# Fitting a nanobody to a bacterial HMA domain

A lone tryptophan marks the site on this target, an HMA domain-containing protein from Bacteroidota. It sits in a strand beside a helix and nearby loops. The binder is a 125-residue nanobody with binding loops CDR1, CDR2 and CDR3, and numbering is sequential along each chain. All structures and outcomes here are computed, with no laboratory measurement behind them.

Target sequence: MAQQIKLKTNVKCGACVTAITPAMNALNASHWEVDLKSPDRILTVEGETAAAEIMAALEKSGYKGESI

Starting nanobody: QVQLVESGGGSVQAGGSLRLSCAASGTVDDIVTMGWFRQAPGKEREGVAALLVEGGITYYADSVKGRFTVSLDNAKNTVYLQMNSLKPEDTALYYCAAAVIYRSRPLRPSSYDYWGQGTQVTVSA

This is the structural model for those sequences.
Amino acid sequence: MAQQIKLKTNVKCGACVTAITPAMNALNASHWEVDLKSPDRILTVEGETAAAEIMAALEKSGYKGESI
Amino acid sequence: QVQLVESGGGSVQAGGSLRLSCAASGTVDDIVTMGWFRQAPGKEREGVAALLVEGGITYYADSVKGRFTVSLDNAKNTVYLQMNSLKPEDTALYYCAAAVIYRSRPLRPSSYDYWGQGTQVTVSA
């Protein structure tokens, strides 16, 4: 079941993407992406991952996410 | 809006080296990831190497680790693939690709938005 979750984030740059990658890759997700060109730095996650798990992964890496 | 032109392909004997280049033009400031892919006849296109433009993080297929190096010249908007210790199984059409969104699997073709036409690499035994 491919579900898509979008979060607003404070991920600002390529180095920030590198920092969140270990925790994001530990999620049970088939895909994730970050649109750094968007004002809200939208993180999109596909798979069987809940919004709470994604927010926890961001917090482990020193970042924050807000459900849309 | 992004155009990619590969060069540097050719024929070499096993154990030889080649350096591929990919010049990007158009809206190049939008590019966040550059990748190299290859496709041998009768096979699916496979990821070879990729580079995140900011931060410089690189990814390599297991089959090329230690032999291939991806690098970027920001001043020329050109990504390179240095291929050393070439083997006949490296024979393929090599493609450059660019993405404008960071995606989690940079060695998958579906992670890229723009593609070059390809440059042929042939490695003889």

Every replacement is made in the binder's running best, initially this starting design, which the model cannot place reliably on the target.

## Trial 1

E54G changes CDR2, while S104Y and R105L change CDR3; none of the original residues has dependable contacts. Together they would impair predicted recognition. True?

Prediction: True, recognition suffers. The binding position remains uncertain, so contacts offer no explanation.

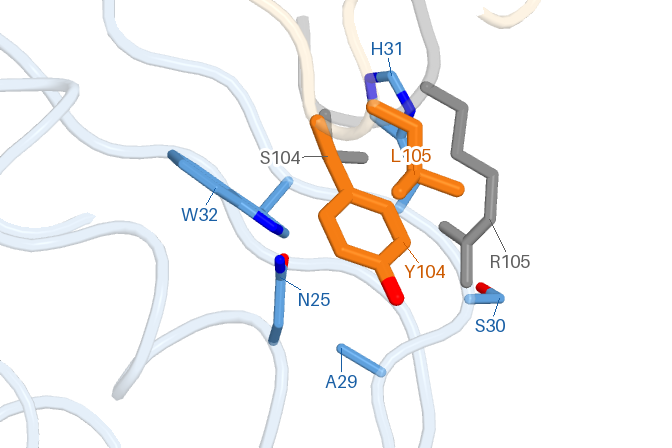
S104Y and R105L near target Ser30, His31 and Trp32, with old side chains gray, new ones orange and target residues blue. The close-ups each come from a single predicted structure, whose polar contacts are dashed; the text follows the consensus of the predictions, so the two can differ.

## Trial 2

Y102F removes the hydroxyl from a CDR3 tyrosine with no established partners. Does it enhance modelled binding?

Prediction: Yes, and this becomes the running best. The binder now docks convincingly, with Phe102 against target Val17 and Trp32 and its backbone hydrogen-bonded to that of target Val34. A nonpolar ring probably suits this greasy patch between helix and strand.

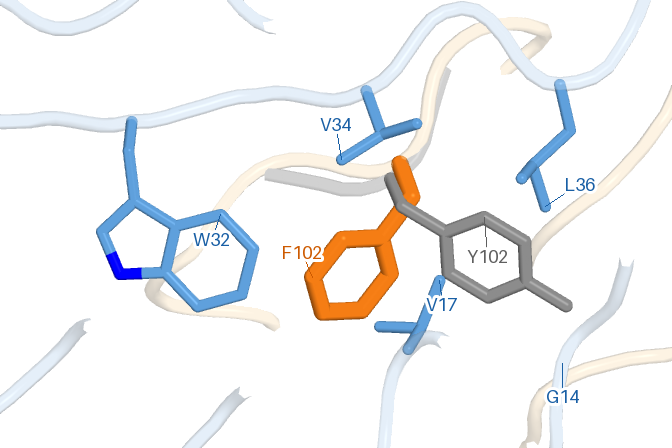
Y102F with target Val17, Trp32 and Val34.

## Trial 3

F102I swaps the ring resting on target Val17 and Trp32 for a branched hydrocarbon. Which way does predicted affinity move?

Prediction: Sharply downward. Docking becomes unreliable, suggesting that hydrophobicity alone cannot substitute for the ring's size and flat shape.

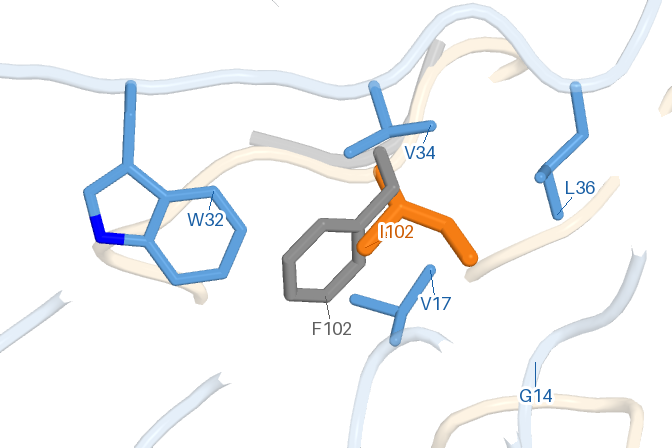
F102I with target Val17, Trp32 and Val34.

## Trial 4

F102T puts a small polar residue in place of that same ring. Is this expected to be favourable or unfavourable for binding?

Prediction: Strongly unfavourable. No trustworthy complex emerges. Threonine presumably covers too little of target Val17 and Trp32, so Phe102 stays.

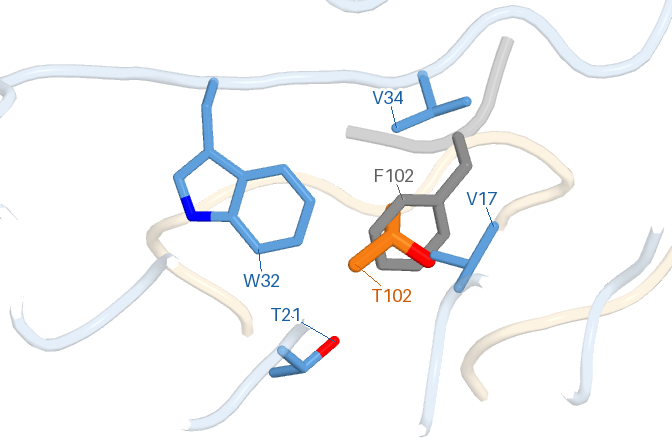
F102T with target Val17, Trp32 and Val34.

## Trial 5

CDR3's Ile101 lies against target Glu33 and Asp35. For I101T, what is the direction of any change in computed binding?

Prediction: Downward; binding deteriorates and the placement becomes uncertain. Although those neighbours are acidic, isoleucine's larger hydrocarbon surface may fit better along their side-chain carbons.

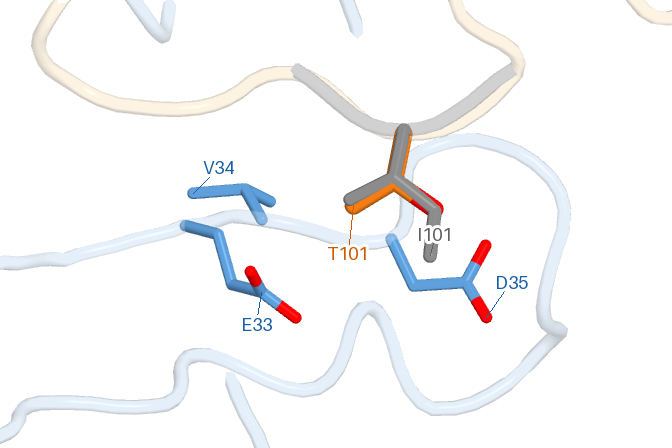
I101T with target Glu33, Val34 and Asp35.

## Trial 6

CDR2's Ile57 leans on Thr18 in the target helix. I57Q would impair predicted recognition. True?

Prediction: Not true; recognition improves, and Gln57 is kept. It only grazes target Thr18, so added contact does not explain the gain. A polar amide may simply suit this edge of the interface.

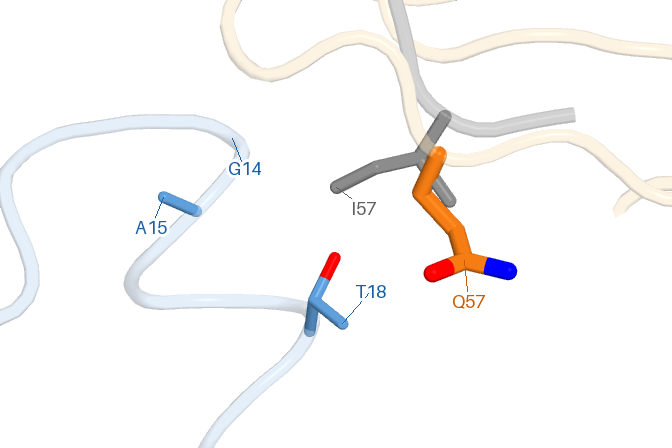
I57Q with target Gly14, Ala15 and Thr18.

## Trial 7

V53L and E54D alter CDR2, and V100L alters CDR3. Neither valine has a lasting target contact, while Glu54 brushes target Cys13, Gly14 and Ala15. Does the combination enhance modelled binding?

Prediction: Yes, greatly, and all three carry forward. Asp54 settles against target Cys13 and forms backbone-to-backbone hydrogen bonds with Gly14 and Ala15. Leu53 skims target Gly14, Leu100 skims target Asp35, and the backbone of binder Gln57 now bonds to target Thr18. CDR2 seems better seated at the start of the helix, though no single replacement can take the credit.

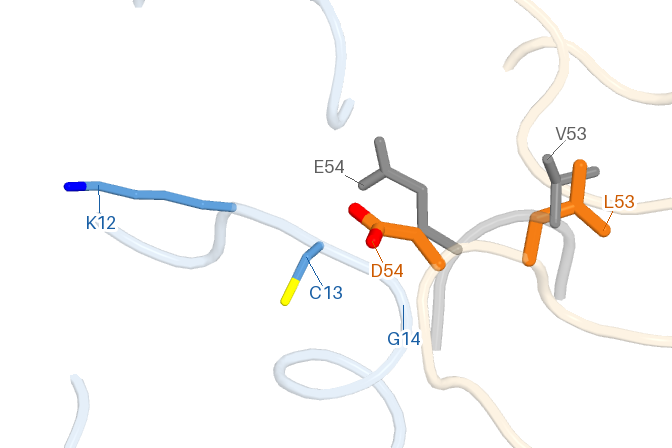
E54D and V53L with target Lys12, Cys13 and Gly14.

## Trial 8

CDR1's Asp30 makes only glancing contact with target Lys37. Which way does predicted affinity move with D30S?

Prediction: Nowhere much, and the running best stands. Serine touches that lysine just as lightly, suggesting that the negative charge contributes little.

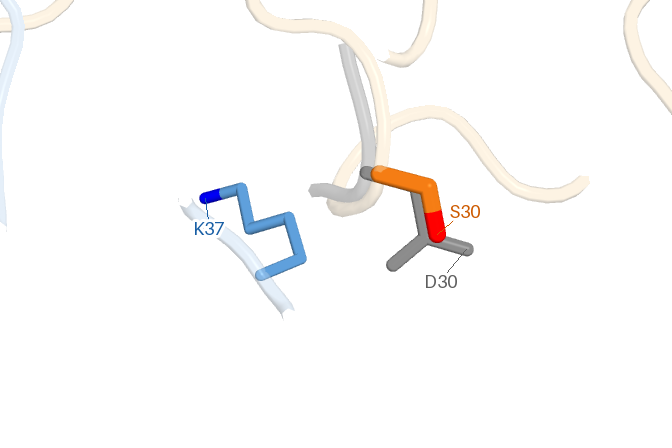
D30S with target Lys37.

## Trial 9

L53T and Q57I change CDR2, where Leu53 skims target Gly14 and Gln57 rests on and bonds to target Thr18. Is the pair expected to be favourable or unfavourable for binding?

Prediction: Very unfavourable. Ile57 touches target Thr18 and Thr21 without the hydrogen bond, and Thr53 makes no persistent contact. Binder Asp54 also loses its hold on target Cys13, Gly14 and Ala15, so the loop has probably shifted.

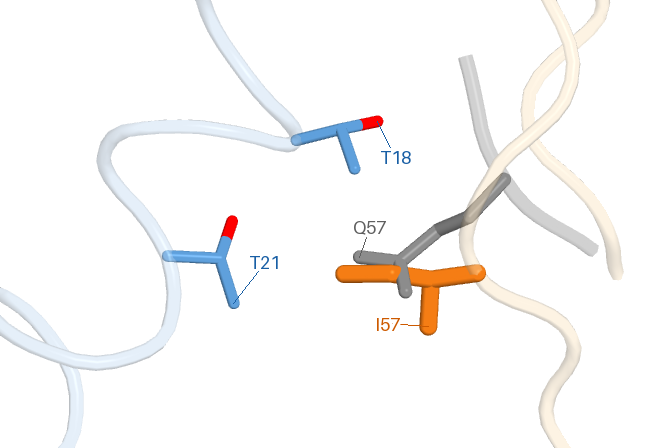
Q57I with target Thr18 and Thr21.

## Trial 10

In CDR2, Leu52 sits against target Gly14 and Val17, Gly55 grazes target Gly14, Ala15 and Thr18, and Gln57 bonds to that threonine. With L52E, G55S and Q57R, in which direction does computed binding change?

Prediction: Steeply downward, leaving no credible docking. Placing a charge against nonpolar target Val17 is a plausible cause, but the three effects cannot be separated.

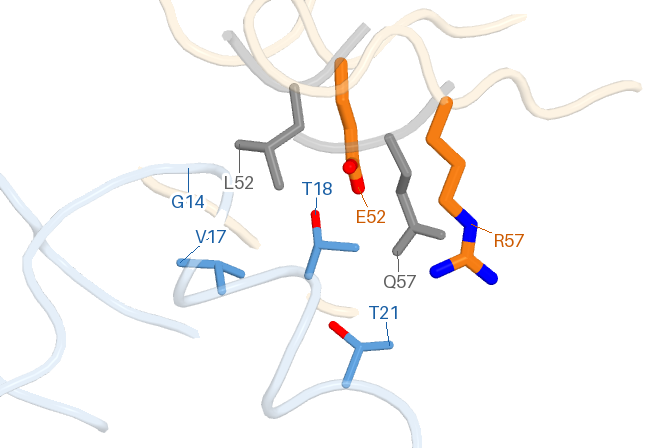
L52E and Q57R with target Gly14, Val17, Thr18 and Thr21.

## Trial 11

Asp30 brushes target Lys37, while CDR3's Ser104 touches target Trp32 and bonds to its backbone through both main chain and side chain. D30R with S104M would impair predicted recognition. True?

Prediction: Not true; recognition improves, giving a new running best. Met104 keeps the main-chain bond and covers target His31 as well as Trp32. Arg30 lies against target Lys37 despite their like charges. The longer side chains may add useful packing, though neither is tested alone.

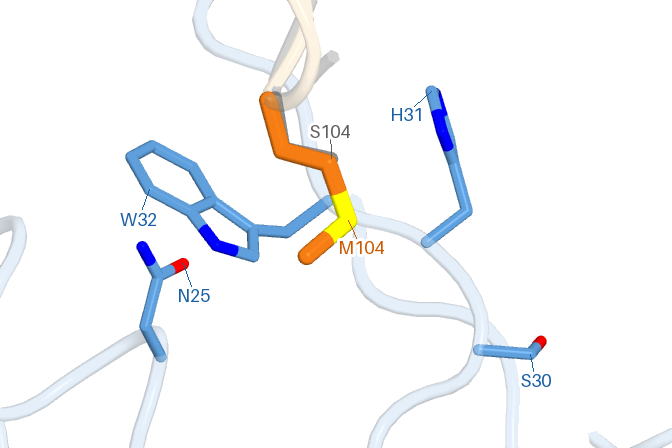
S104M with target Ser30, His31 and Trp32.

## Trial 12

Gly55 lightly touches target Gly14 and Ala15. CDR3's Arg103 rests on target His31 and Glu33, forming a salt bridge with the latter. Does G55N with R103K enhance modelled binding?

Prediction: No, it reduces binding greatly. Lys103 keeps the packing but loses the salt bridge. Asn55 presses on target Gly14 and Ala15 and bonds to Gly14 and Thr18. Meanwhile binder Asp54 and Gln57 lose their main-chain bonds to the helix, with Asp54 reaching target Gly14 by its side chain instead. The new bonds apparently cannot offset the losses.

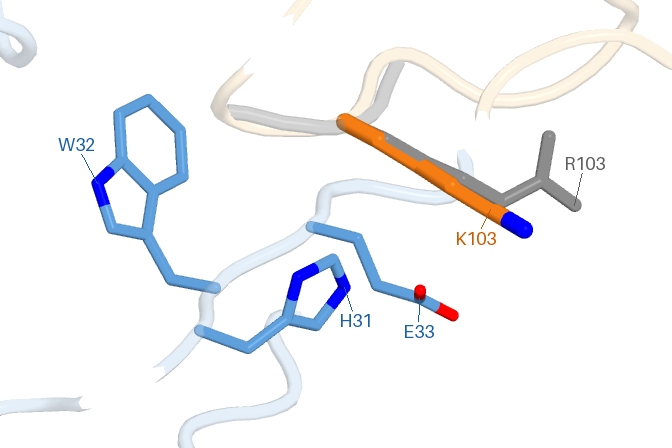
R103K with target His31, Trp32 and Glu33.

## Trial 13

Ile101 contacts target Glu33 and Asp35, and Phe102 contacts target Val17, Trp32 and Val34. Which way does predicted affinity move with I101M and F102L?

Prediction: Far downward, with no dependable placement. Losing the ring would fit the earlier results at position 102, although methionine may contribute too.

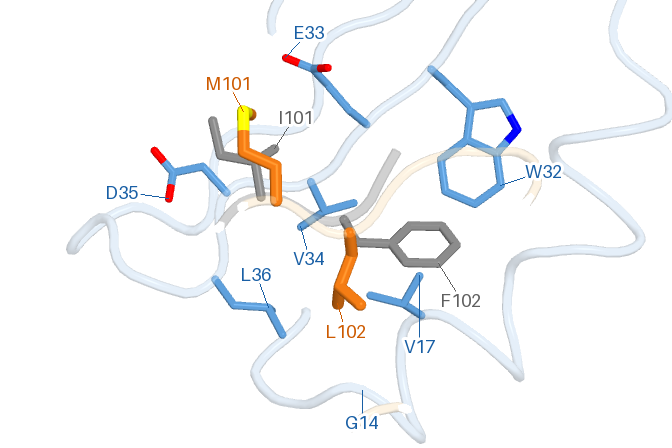
F102L and I101M with target Val17, Trp32, Glu33 and Asp35.

## Trial 14

Gly56 grazes target Gly14, Ala15 and Thr18, Gln57 bonds to target Thr18, and Phe102 lies on target Val17 and Trp32. Are G56D, Q57I and F102Y together expected to be favourable or unfavourable for binding?

Prediction: Unfavourable. Tyr102 preserves the ring's contacts, but Asp56 finds no regular partner and Ile57 moves to target Gly14. Binder Asp54 trades its main-chain bonds for a side-chain bond to Gly14, and binder Val32 leaves target Leu36. Tyrosine evidently can fit here, so some of the cost may lie in CDR2.

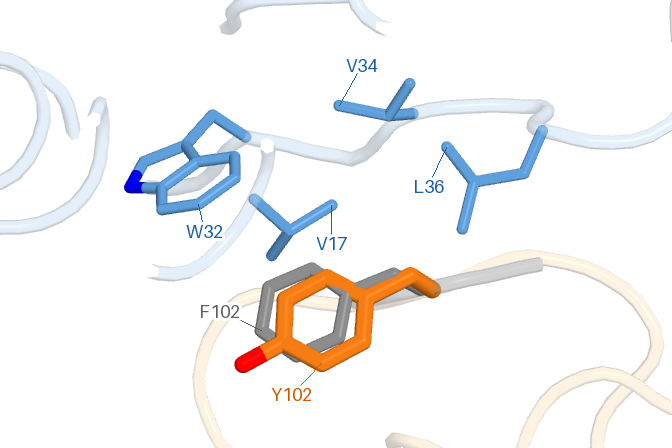
F102Y with target Val17, Trp32 and Val34.

## Trial 15

Met104 covers target His31 and Trp32, and Arg105 bonds to the backbone of target Ser30. With M104G and R105V, in which direction does computed binding change?

Prediction: Heavily downward, and the docking is no longer reliable. Glycine removes packing and adds flexibility, while valine's side chain cannot hydrogen-bond; either could loosen CDR3 from the strand.

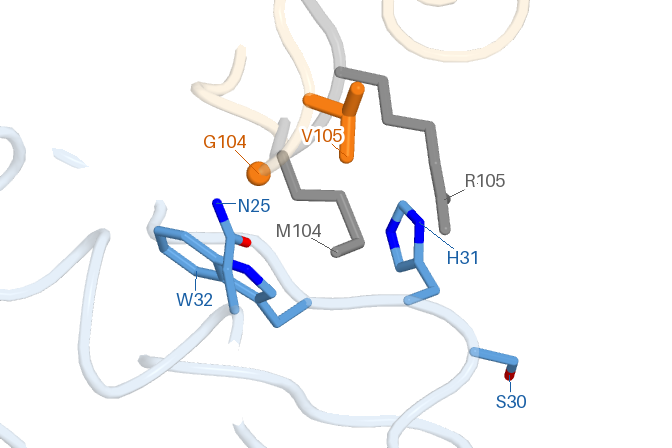
M104G and R105V with target Ser30, His31 and Trp32.

## Trial 16

Leu53 has only a light contact with target Gly14. L53M would impair predicted recognition. True?

Prediction: True, so the running best stands. Met53 has no consistent target partner, and binder Leu52 leaves target Val17. Binder Asp54 loses target Cys13 and bonds to Gly14 through its side chain instead of its backbone. Leucine probably helps indirectly, by shaping CDR2.

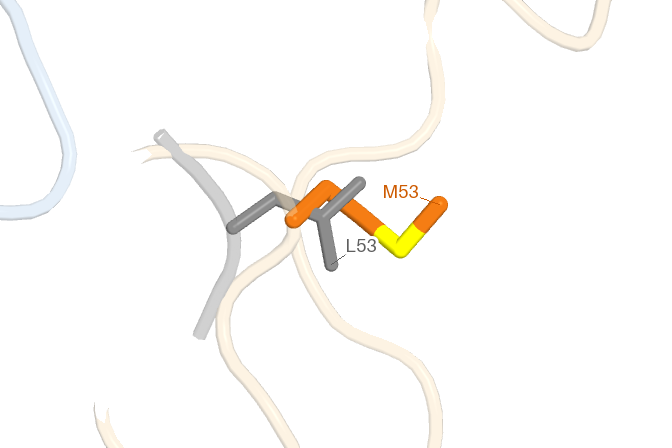
L53M, with no target residue near enough to draw.

## What the target wants

The best design comes from trial 11 and carries D30R, V53L, E54D, I57Q, V100L, Y102F and S104M. It is predicted to bind far better than the start, with a confidently modelled interface.

Final nanobody: QVQLVESGGGSVQAGGSLRLSCAASGTVDRIVTMGWFRQAPGKEREGVAALLLDGGQTYYADSVKGRFTVSLDNAKNTVYLQMNSLKPEDTALYYCAAALIFRMRPLRPSSYDYWGQGTQVTVSA

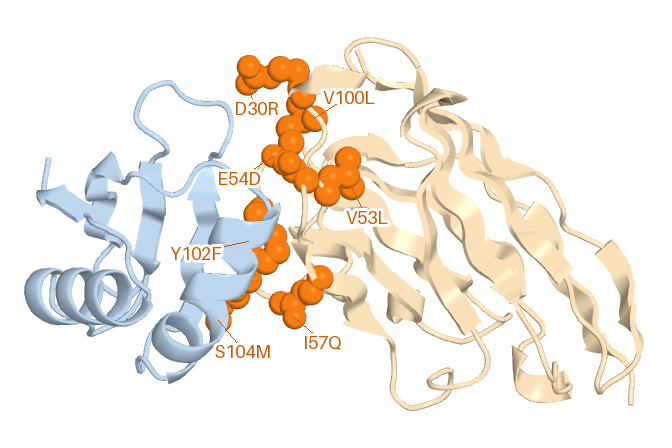
The final complex, with the target pale blue, the binder pale orange and changed side chains as orange spheres.

The predictions favour a CDR3 that follows the target strand. An aromatic ring at binder position 102, preferably phenylalanine, covers target Val17 and Trp32 while its backbone pairs with Val34. Around it, Ile101 and Met104 supply nonpolar packing, Arg103 makes a salt bridge with target Glu33, and Arg105 bonds to target Ser30.

At the helix, they favour a CDR2 with hydrophobic Leu52, loop-shaping Leu53, short Asp54, glycines at 55 and 56, and polar Gln57, although several of these are tested only in combination. In CDR1, Asp29, Arg30 and Val32 meet the target loop bearing Leu36 and Lys37.

The predictions argue against nonaromatic residues at 102, threonine at 101, and CDR2 replacements that disturb the backbone bonds to target Gly14, Ala15 and Thr18, even when they create new contacts.